# A nanobody against a bacterial 2Fe-2S ferredoxin-type protein

The target, a bacterial protein containing a 2Fe-2S ferredoxin-type domain: MNTHATESATAGSTLVAAPTIRYYAPGGVLFEIEGRIGDSVMETGVKNGVPGIVAECGGACSCATCHVYVDEASLELVGAPDDLEDDMLEGTASERLPNSRLSCQLRIQADFNGFTVHVAPEQI

The starting nanobody: QVQLQESGGGLVQPGGSLRLSCAASGFTFSDSSMSWVRQAPGEGREWVSYITPEGSFKYYADSVKGRFTIARDNVKNTLYLLMDSLKSDDTAVYYCARVLVIRVTGGGTESESVWGQGTQVTVSS

Predicted starting complex, target first:
């Protein structure tokens, strides 16, 4: 049963837990981390010790060292990469796939509970 | 009671193939990410591969990429590792594992892991 939580304004803000973001790190460890709306997926992962995200440019989208694959179940929550990100994704160390994104460009939203990414095995 | 039971190991010649199986019980297999880990004689454990619950993502260590294939059958609650082009460096005990989960909350960090007993793979001429 596909249950979309159309926002119920009456109770949503007081009962909604922080979104949990899920990272599959290289080597198969899953990190489940409380996110903060407005932070990037990259920032949240790096701050909380997810290995494999290098993020040399700190999220300025001038390097390709925060490459992740967005899980199929999470793809509909994000749009396609813009032109700059699209160009940067051609330079990632790991193979670019249709679900490749730079995690610094993925902003955590209220509907991101369970949002799942797979950290690319090579970032440099 | 969570149980993981590996089988299918054995002695093979270099270049040979094996199919490992891991029967799972005591948890909802179809909701869990699963992995293969190996331990060569005198070495620490090395991650080989993982697969997501639906099987949509499969990930491999560089040392096995292109030669090994991870697969799962969620009807039979079974994880597989198809090993081709085996080399002597692949000699190890292979373990089936439920993916280690590390949960980071405002209150701290927790983790959990479940392992099988292992099956021996020996690649020798």

The site is largely β-strand. The binder's CDR3 pairs backbone to backbone with target Leu30, Glu32 and Glu34, while CDR1 and CDR2 meet target Tyr24 and CDR2 extends over target His118. Numbering is sequential along each chain.

All structures and binding effects here come from computational prediction, not laboratory measurement. Each candidate makes one or more swaps in the reference, the best binder so far.

## Tyr50→Lys

Applied to the reference, Tyr50→Lys strongly disfavors predicted binding. This CDR2 tyrosine rests against target Tyr24 and Gly28 and hydrogen-bonds to target His118. With lysine, no reliable complex emerges, plausibly because a flexible, charged chain replaces a flat ring poorly.

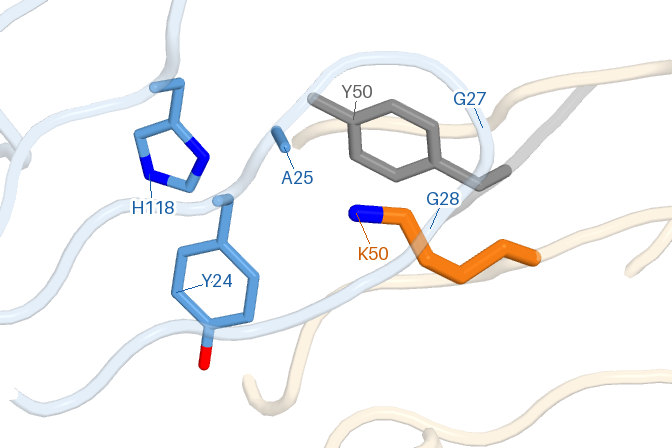
Tyr50→Lys near target Tyr24, Gly28 and His118, with the old side chain gray, the new one orange and target residues blue. Here and below, any dashes link polar atoms that lie close in one sampled model; the text follows the consensus of the predictions, so the two can differ.

## Phe57→Asn + Val101→Tyr + Arg103→Asn

With these swaps, predicted affinity falls sharply. In the reference, Phe57 in CDR2 meets target Tyr69, Asp71 and His118. In CDR3, Val101 touches target Leu30 and Glu32, and Arg103 forms a salt bridge with that glutamate. The candidate cannot be placed confidently, and no single swap can be blamed.

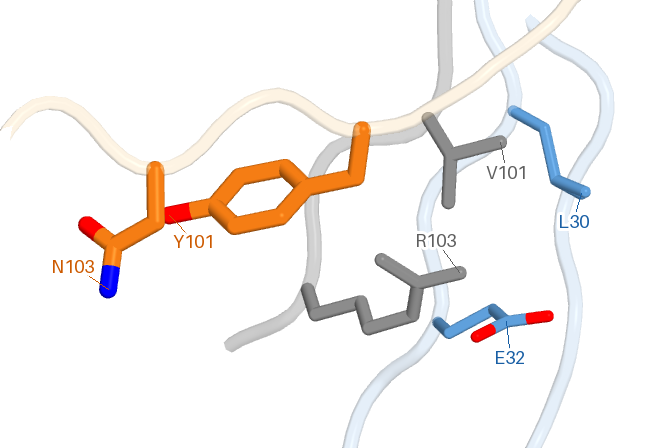
Val101→Tyr + Arg103→Asn, overlaid on the reference pose beside target Leu30 and Glu32.

## Ser56→Gly

Ser56→Gly renders the binder neither more nor less potent in the prediction. The CDR2 serine only grazes target Asp71 and Glu72, and glycine makes no lasting contact, so this side chain appears dispensable. The reference stands.

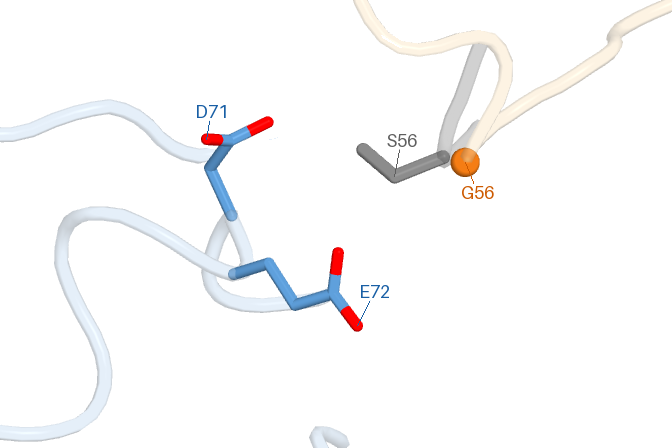
Ser56→Gly beside target Asp71 and Glu72.

## Tyr59→Phe + Arg103→Ser

Swap in this pair and the candidate is predicted to bind much like the reference, which is retained. Phenylalanine preserves CDR2's contact with target Pro121. Serine gives up the salt bridge and merely brushes target Glu32, suggesting that the charge pair contributes little, as is common where water competes.

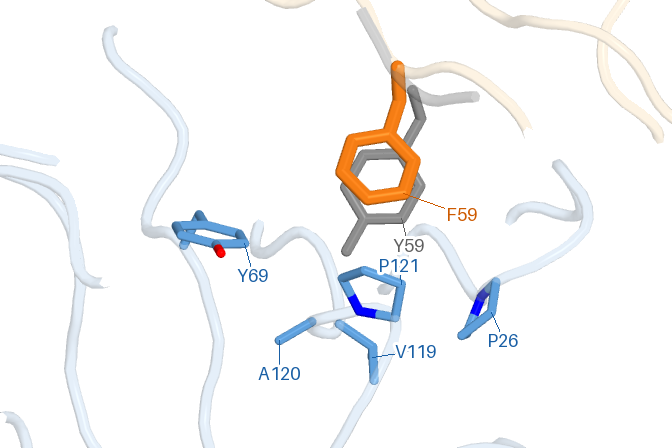
Tyr59→Phe near target Pro26, Tyr69 and Pro121.

## Phe57→Tyr + Ile102→Trp

Applied to the reference, these swaps disfavor modelled binding. Phe57 lies against target Tyr69, Asp71 and His118, while Ile102, midway along the paired CDR3 strand, contacts target Val29 and Phe31. Both replacements are larger, so crowding is possible, but the candidate yields no dependable pose to confirm it.

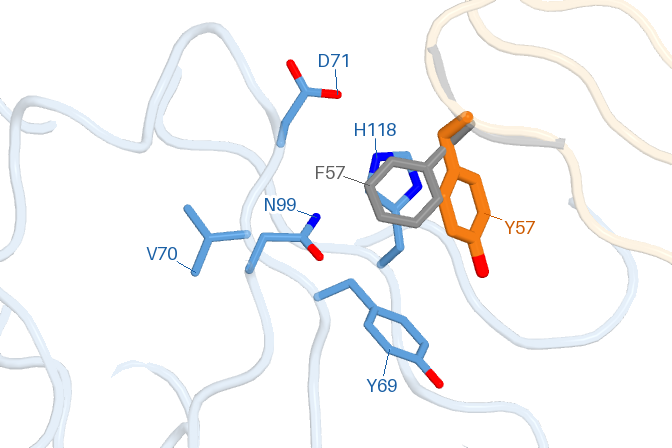
Phe57→Tyr, overlaid on the reference pose near target Tyr69, Asp71 and His118.

## Val101→Leu

With Val101→Leu, predicted affinity stays about where it was. Leucine touches target Leu30 and Glu32 as valine does, while binder Tyr50 loses contact with target Gly28. Extra hydrocarbon seems to offer nothing here, and the swap is not kept.

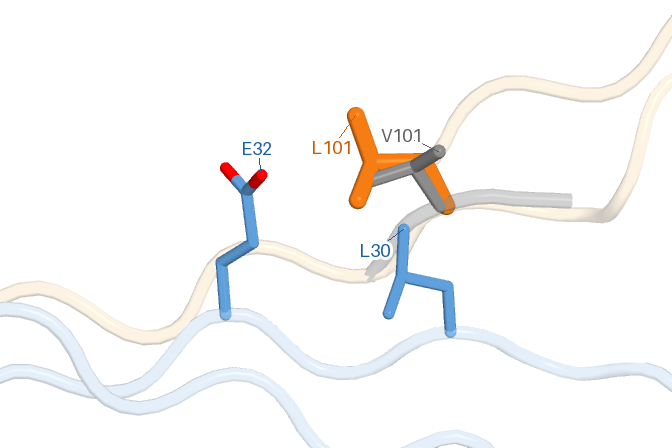
Val101→Leu beside target Leu30 and Glu32.

## Ser33→Thr + Val99→Ile

This pair renders the binder more potent in the prediction and is carried forward. In CDR1, Thr33 preserves serine's packing and hydrogen bond with target Tyr24. In CDR3, Ile99 retains valine's contacts with target Val29 and Leu30 and also reaches target Tyr24 and Gly28.

Fuller packing may outweigh the contacts lost between binder Tyr50 and target Gly28 and between binder Thr52 and target Tyr24, although neither swap is tested alone.

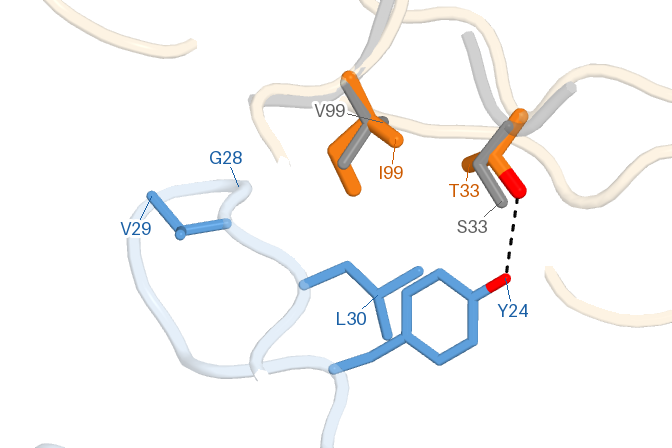
Ser33→Thr + Val99→Ile near target Tyr24, Gly28, Val29 and Leu30.

## Tyr59→Ile

Swap in Tyr59→Ile and the binder is expected to perform about like the reference. Isoleucine still meets target Pro121, so a ring seems unnecessary there. Binder Ile99 loses touch with target Leu30, and the reference keeps its tyrosine.

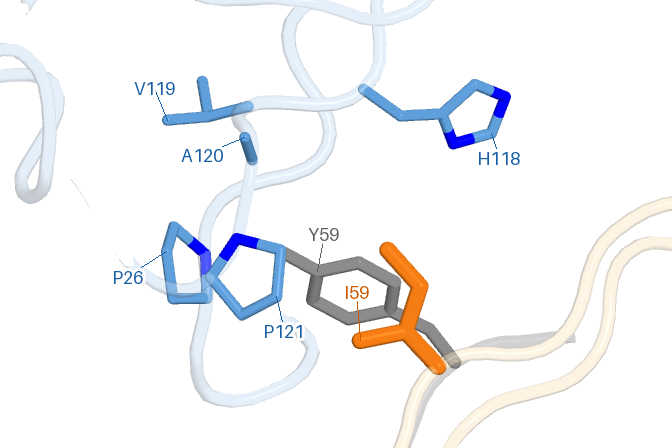
Tyr59→Ile near target Pro26, His118 and Pro121.

## Thr33→Ile + Tyr50→Trp + Ile99→Val

Applied together, these swaps strongly disfavor predicted binding. All alter residues that touch target Tyr24: position 33 loses its hydrogen-bonding hydroxyl, position 50 gains a bulkier ring, and position 99 shortens again. No trustworthy pose results, perhaps because the fit around that tyrosine is disturbed from several sides.

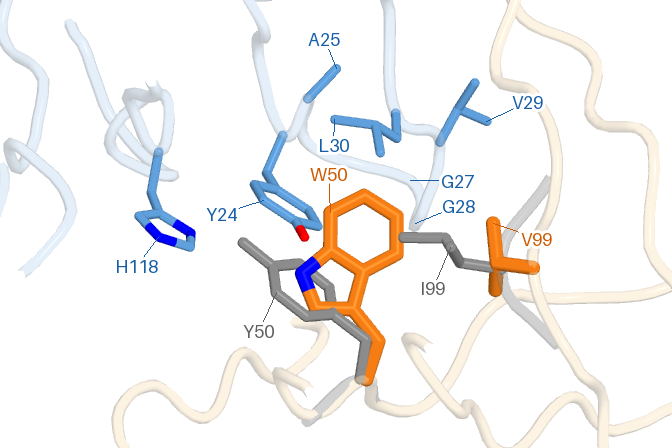
Tyr50→Trp + Ile99→Val, overlaid on the reference pose near target Tyr24, Gly28, Val29 and His118.

## Ile99→Gln + Arg103→Lys + Gly107→Thr

With these CDR3 swaps, computed affinity falls steeply, and the binder's placement becomes uncertain. Lysine conserves the charge facing target Glu32, and Gly107 has no stable contact to lose. Suspicion therefore falls, without proof, on glutamine, which puts a polar amide where isoleucine meets target Tyr24, Val29 and Leu30.

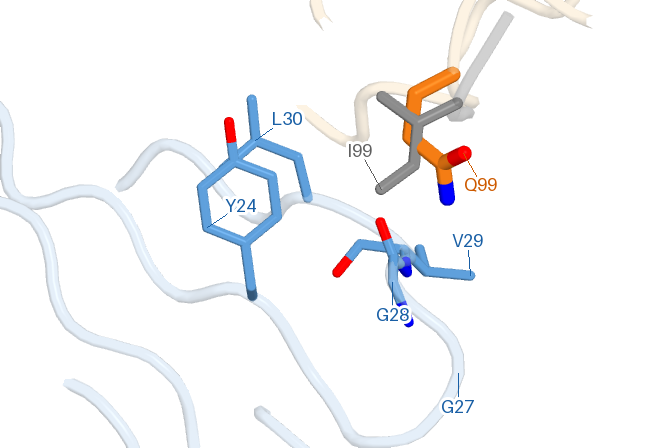
Ile99→Gln near target Tyr24, Gly28, Val29 and Leu30.

## Val101→Thr

Val101→Thr renders the binder more potent as modelled, and this candidate becomes the reference. Threonine keeps the contacts with target Leu30 and Glu32. It has valine's branched shape but carries a hydroxyl, which may suit this partly charged surface better than valine or leucine does.

Changes elsewhere may also help. Binder Tyr50 regains target Gly28, binder Gly106 gains a backbone hydrogen bond to target Glu34, and binder Asp62 no longer sits near the like charge of target Glu122.

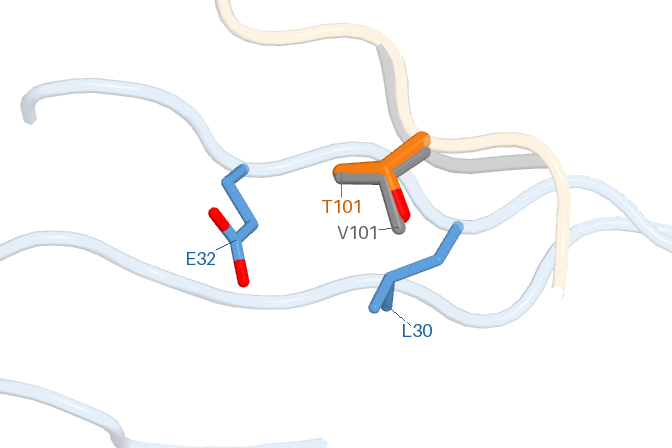
Val101→Thr beside target Leu30 and Glu32.

## Phe57→Glu

Swap in Phe57→Glu and the predicted result is a far weaker binder, with no convincing pose. In the reference, the ring lies against target His118. Glutamate removes that aromatic surface and may also be repelled by nearby target Asp71.

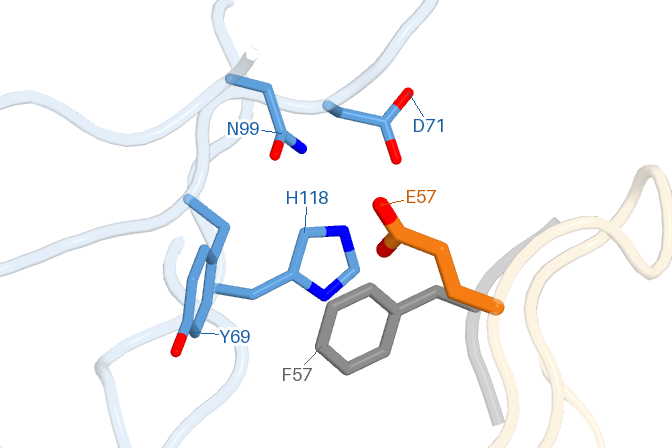
Phe57→Glu, overlaid on the reference pose near target Tyr69, Asp71 and His118.

## Thr101→Leu + Ile102→Ala + Arg103→Lys

Applied to the reference, these swaps heavily disfavor computed binding, and the pose shifts. Leu101 keeps threonine's neighbors. Ala102 still touches target Val29 and Phe31 but loses its backbone hydrogen bond to target Glu32. Lys103 trades the salt bridge for backbone pairing with that glutamate, contacts target Phe31 and Ile33, and bonds to the backbone of target Asn48.

Binder Val104 meanwhile lets go of target Glu32 and Ile33. The strand appears to slip out of register, and its new contacts do not compensate.

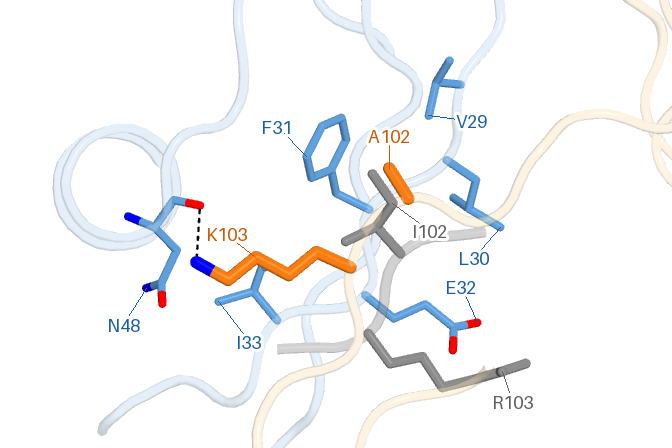
Ile102→Ala + Arg103→Lys near target Val29, Phe31, Glu32, Ile33 and Asn48.

## Ile102→His + Val104→His + Gly106→Arg

With these swaps, expected affinity falls greatly. The original residues all hydrogen-bond to the target strand through their backbones. Ile102 also covers target Val29 and Phe31, and Val104 meets target Ile33 and Asn48. No reliable complex is found, possibly because polar rings support this pairing less well than branched aliphatic side chains.

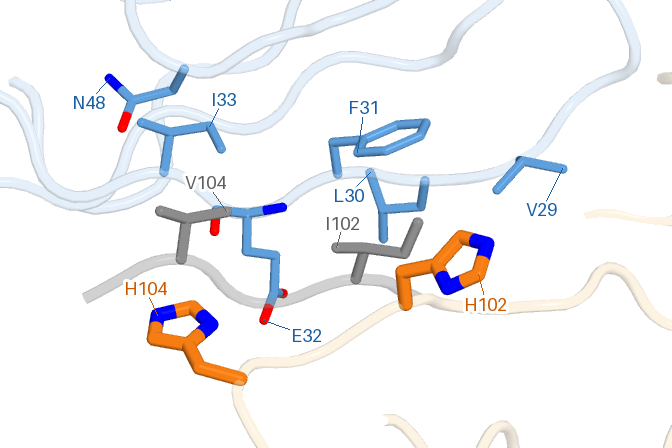
Ile102→His + Val104→His near target Val29, Phe31, Ile33 and Asn48.

## Gly55→Ser + Gly106→Tyr + Gly107→Thr

These swaps render the binder more potent in the prediction, and all enter the reference. The contacts do not explain why: Tyr106 keeps glycine's backbone hydrogen bond to target Glu34, while positions 55 in CDR2 and 107 in CDR3 make no persistent contact before or after. Replacing glycines may stiffen the loops.

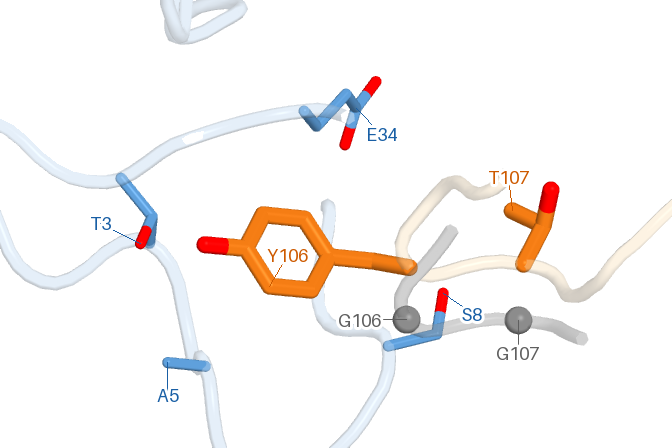
Gly106→Tyr + Gly107→Thr with target Thr3, Ala5, Ser8 and Glu34.

## Tyr50→Arg

Swap in Tyr50→Arg and the binder is predicted to end up much weaker. Arginine retains contact with target Tyr24 and Gly28 and even adds a hydrogen bond to the backbone of target Ala25, so contacts alone do not account for the loss. As with lysine, burying a charge in place of a ring may be costly.

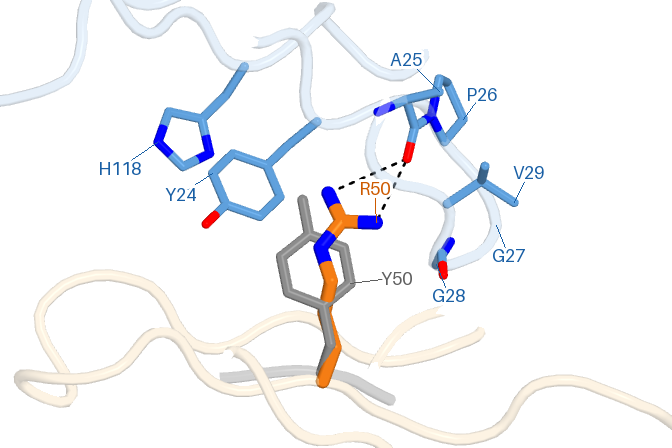
Tyr50→Arg near target Tyr24, Ala25 and Gly28.

## Leu100→Trp

Applied to the reference, Leu100→Trp is predicted to be binding-neutral and is not adopted. Either CDR3 residue touches target Val29 and pairs with the backbone of target Leu30, suggesting that the main chain matters more here than side-chain size.

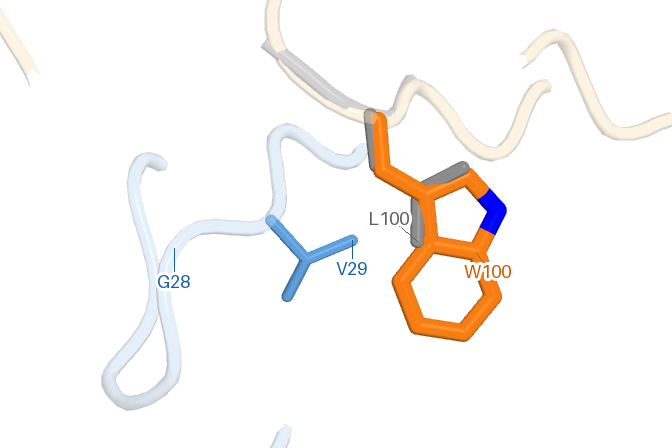
Leu100→Trp beside target Gly28 and Val29.

## Ile99→Ser + Ile102→Asn

With this pair, modelled affinity falls sharply, leaving no credible pose. Between them, the isoleucines cover target Tyr24 and the stretch from Gly28 to Phe31. Smaller polar residues could still offer backbone hydrogen bonds, so the pairing probably needs hydrophobic support.

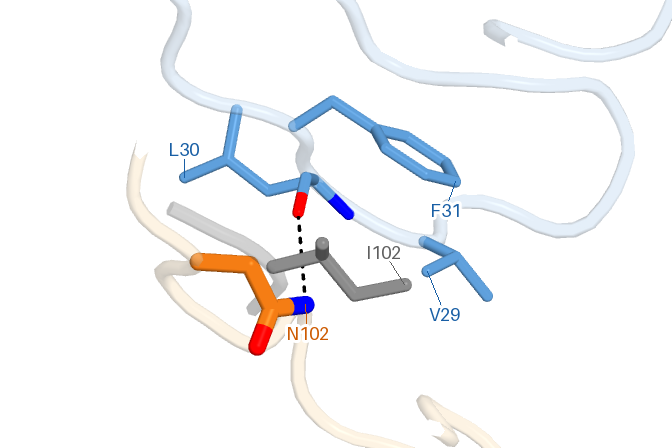
Ile102→Asn beside target Val29, Leu30 and Phe31.

## What the target wants from a binder

The best design carries Ser33→Thr + Gly55→Ser + Val99→Ile + Val101→Thr + Gly106→Tyr + Gly107→Thr. It is predicted to bind far better than the start, with moderate confidence in its interface.

Its sequence: QVQLQESGGGLVQPGGSLRLSCAASGFTFSDSTMSWVRQAPGEGREWVSYITPESSFKYYADSVKGRFTIARDNVKNTLYLLMDSLKSDDTAVYYCARILTIRVTYTGTESESVWGQGTQVTVSS

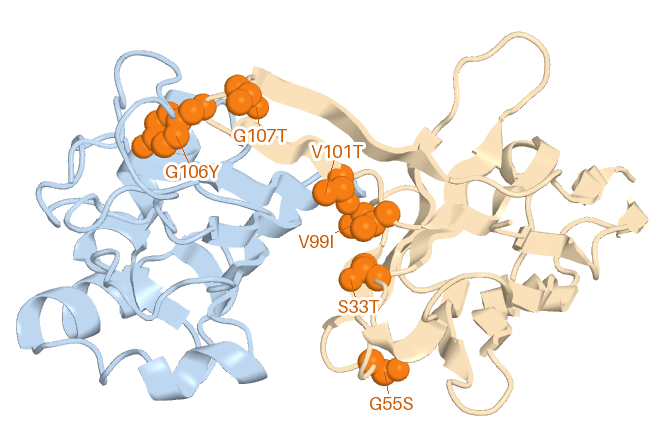
The final complex, with the target pale blue, the binder pale orange and side chains that differ from the start as orange spheres.

The predictions favor a CDR3 strand paired in register with target Leu30, Glu32 and Glu34. They prefer branched hydrophobic residues at binder positions 99, 102 and 104, though that evidence comes from combined swaps, and threonine at 101. Around target Tyr24 and His118, they favor binder Tyr50 and Phe57, accompanied by a small hydroxyl-bearing residue at 33. Replacing the binder's glycines at 55, 106 and 107 helps as a set, while positions 56, 59, 100 and 103 tolerate some variation.

The predictions argue against charge at binder positions 50 and 57, and against combinations that make 99 polar or make 102 smaller, bulkier or polar. An added hydrogen bond is not expected to repay a lost aromatic fit or a slipped strand.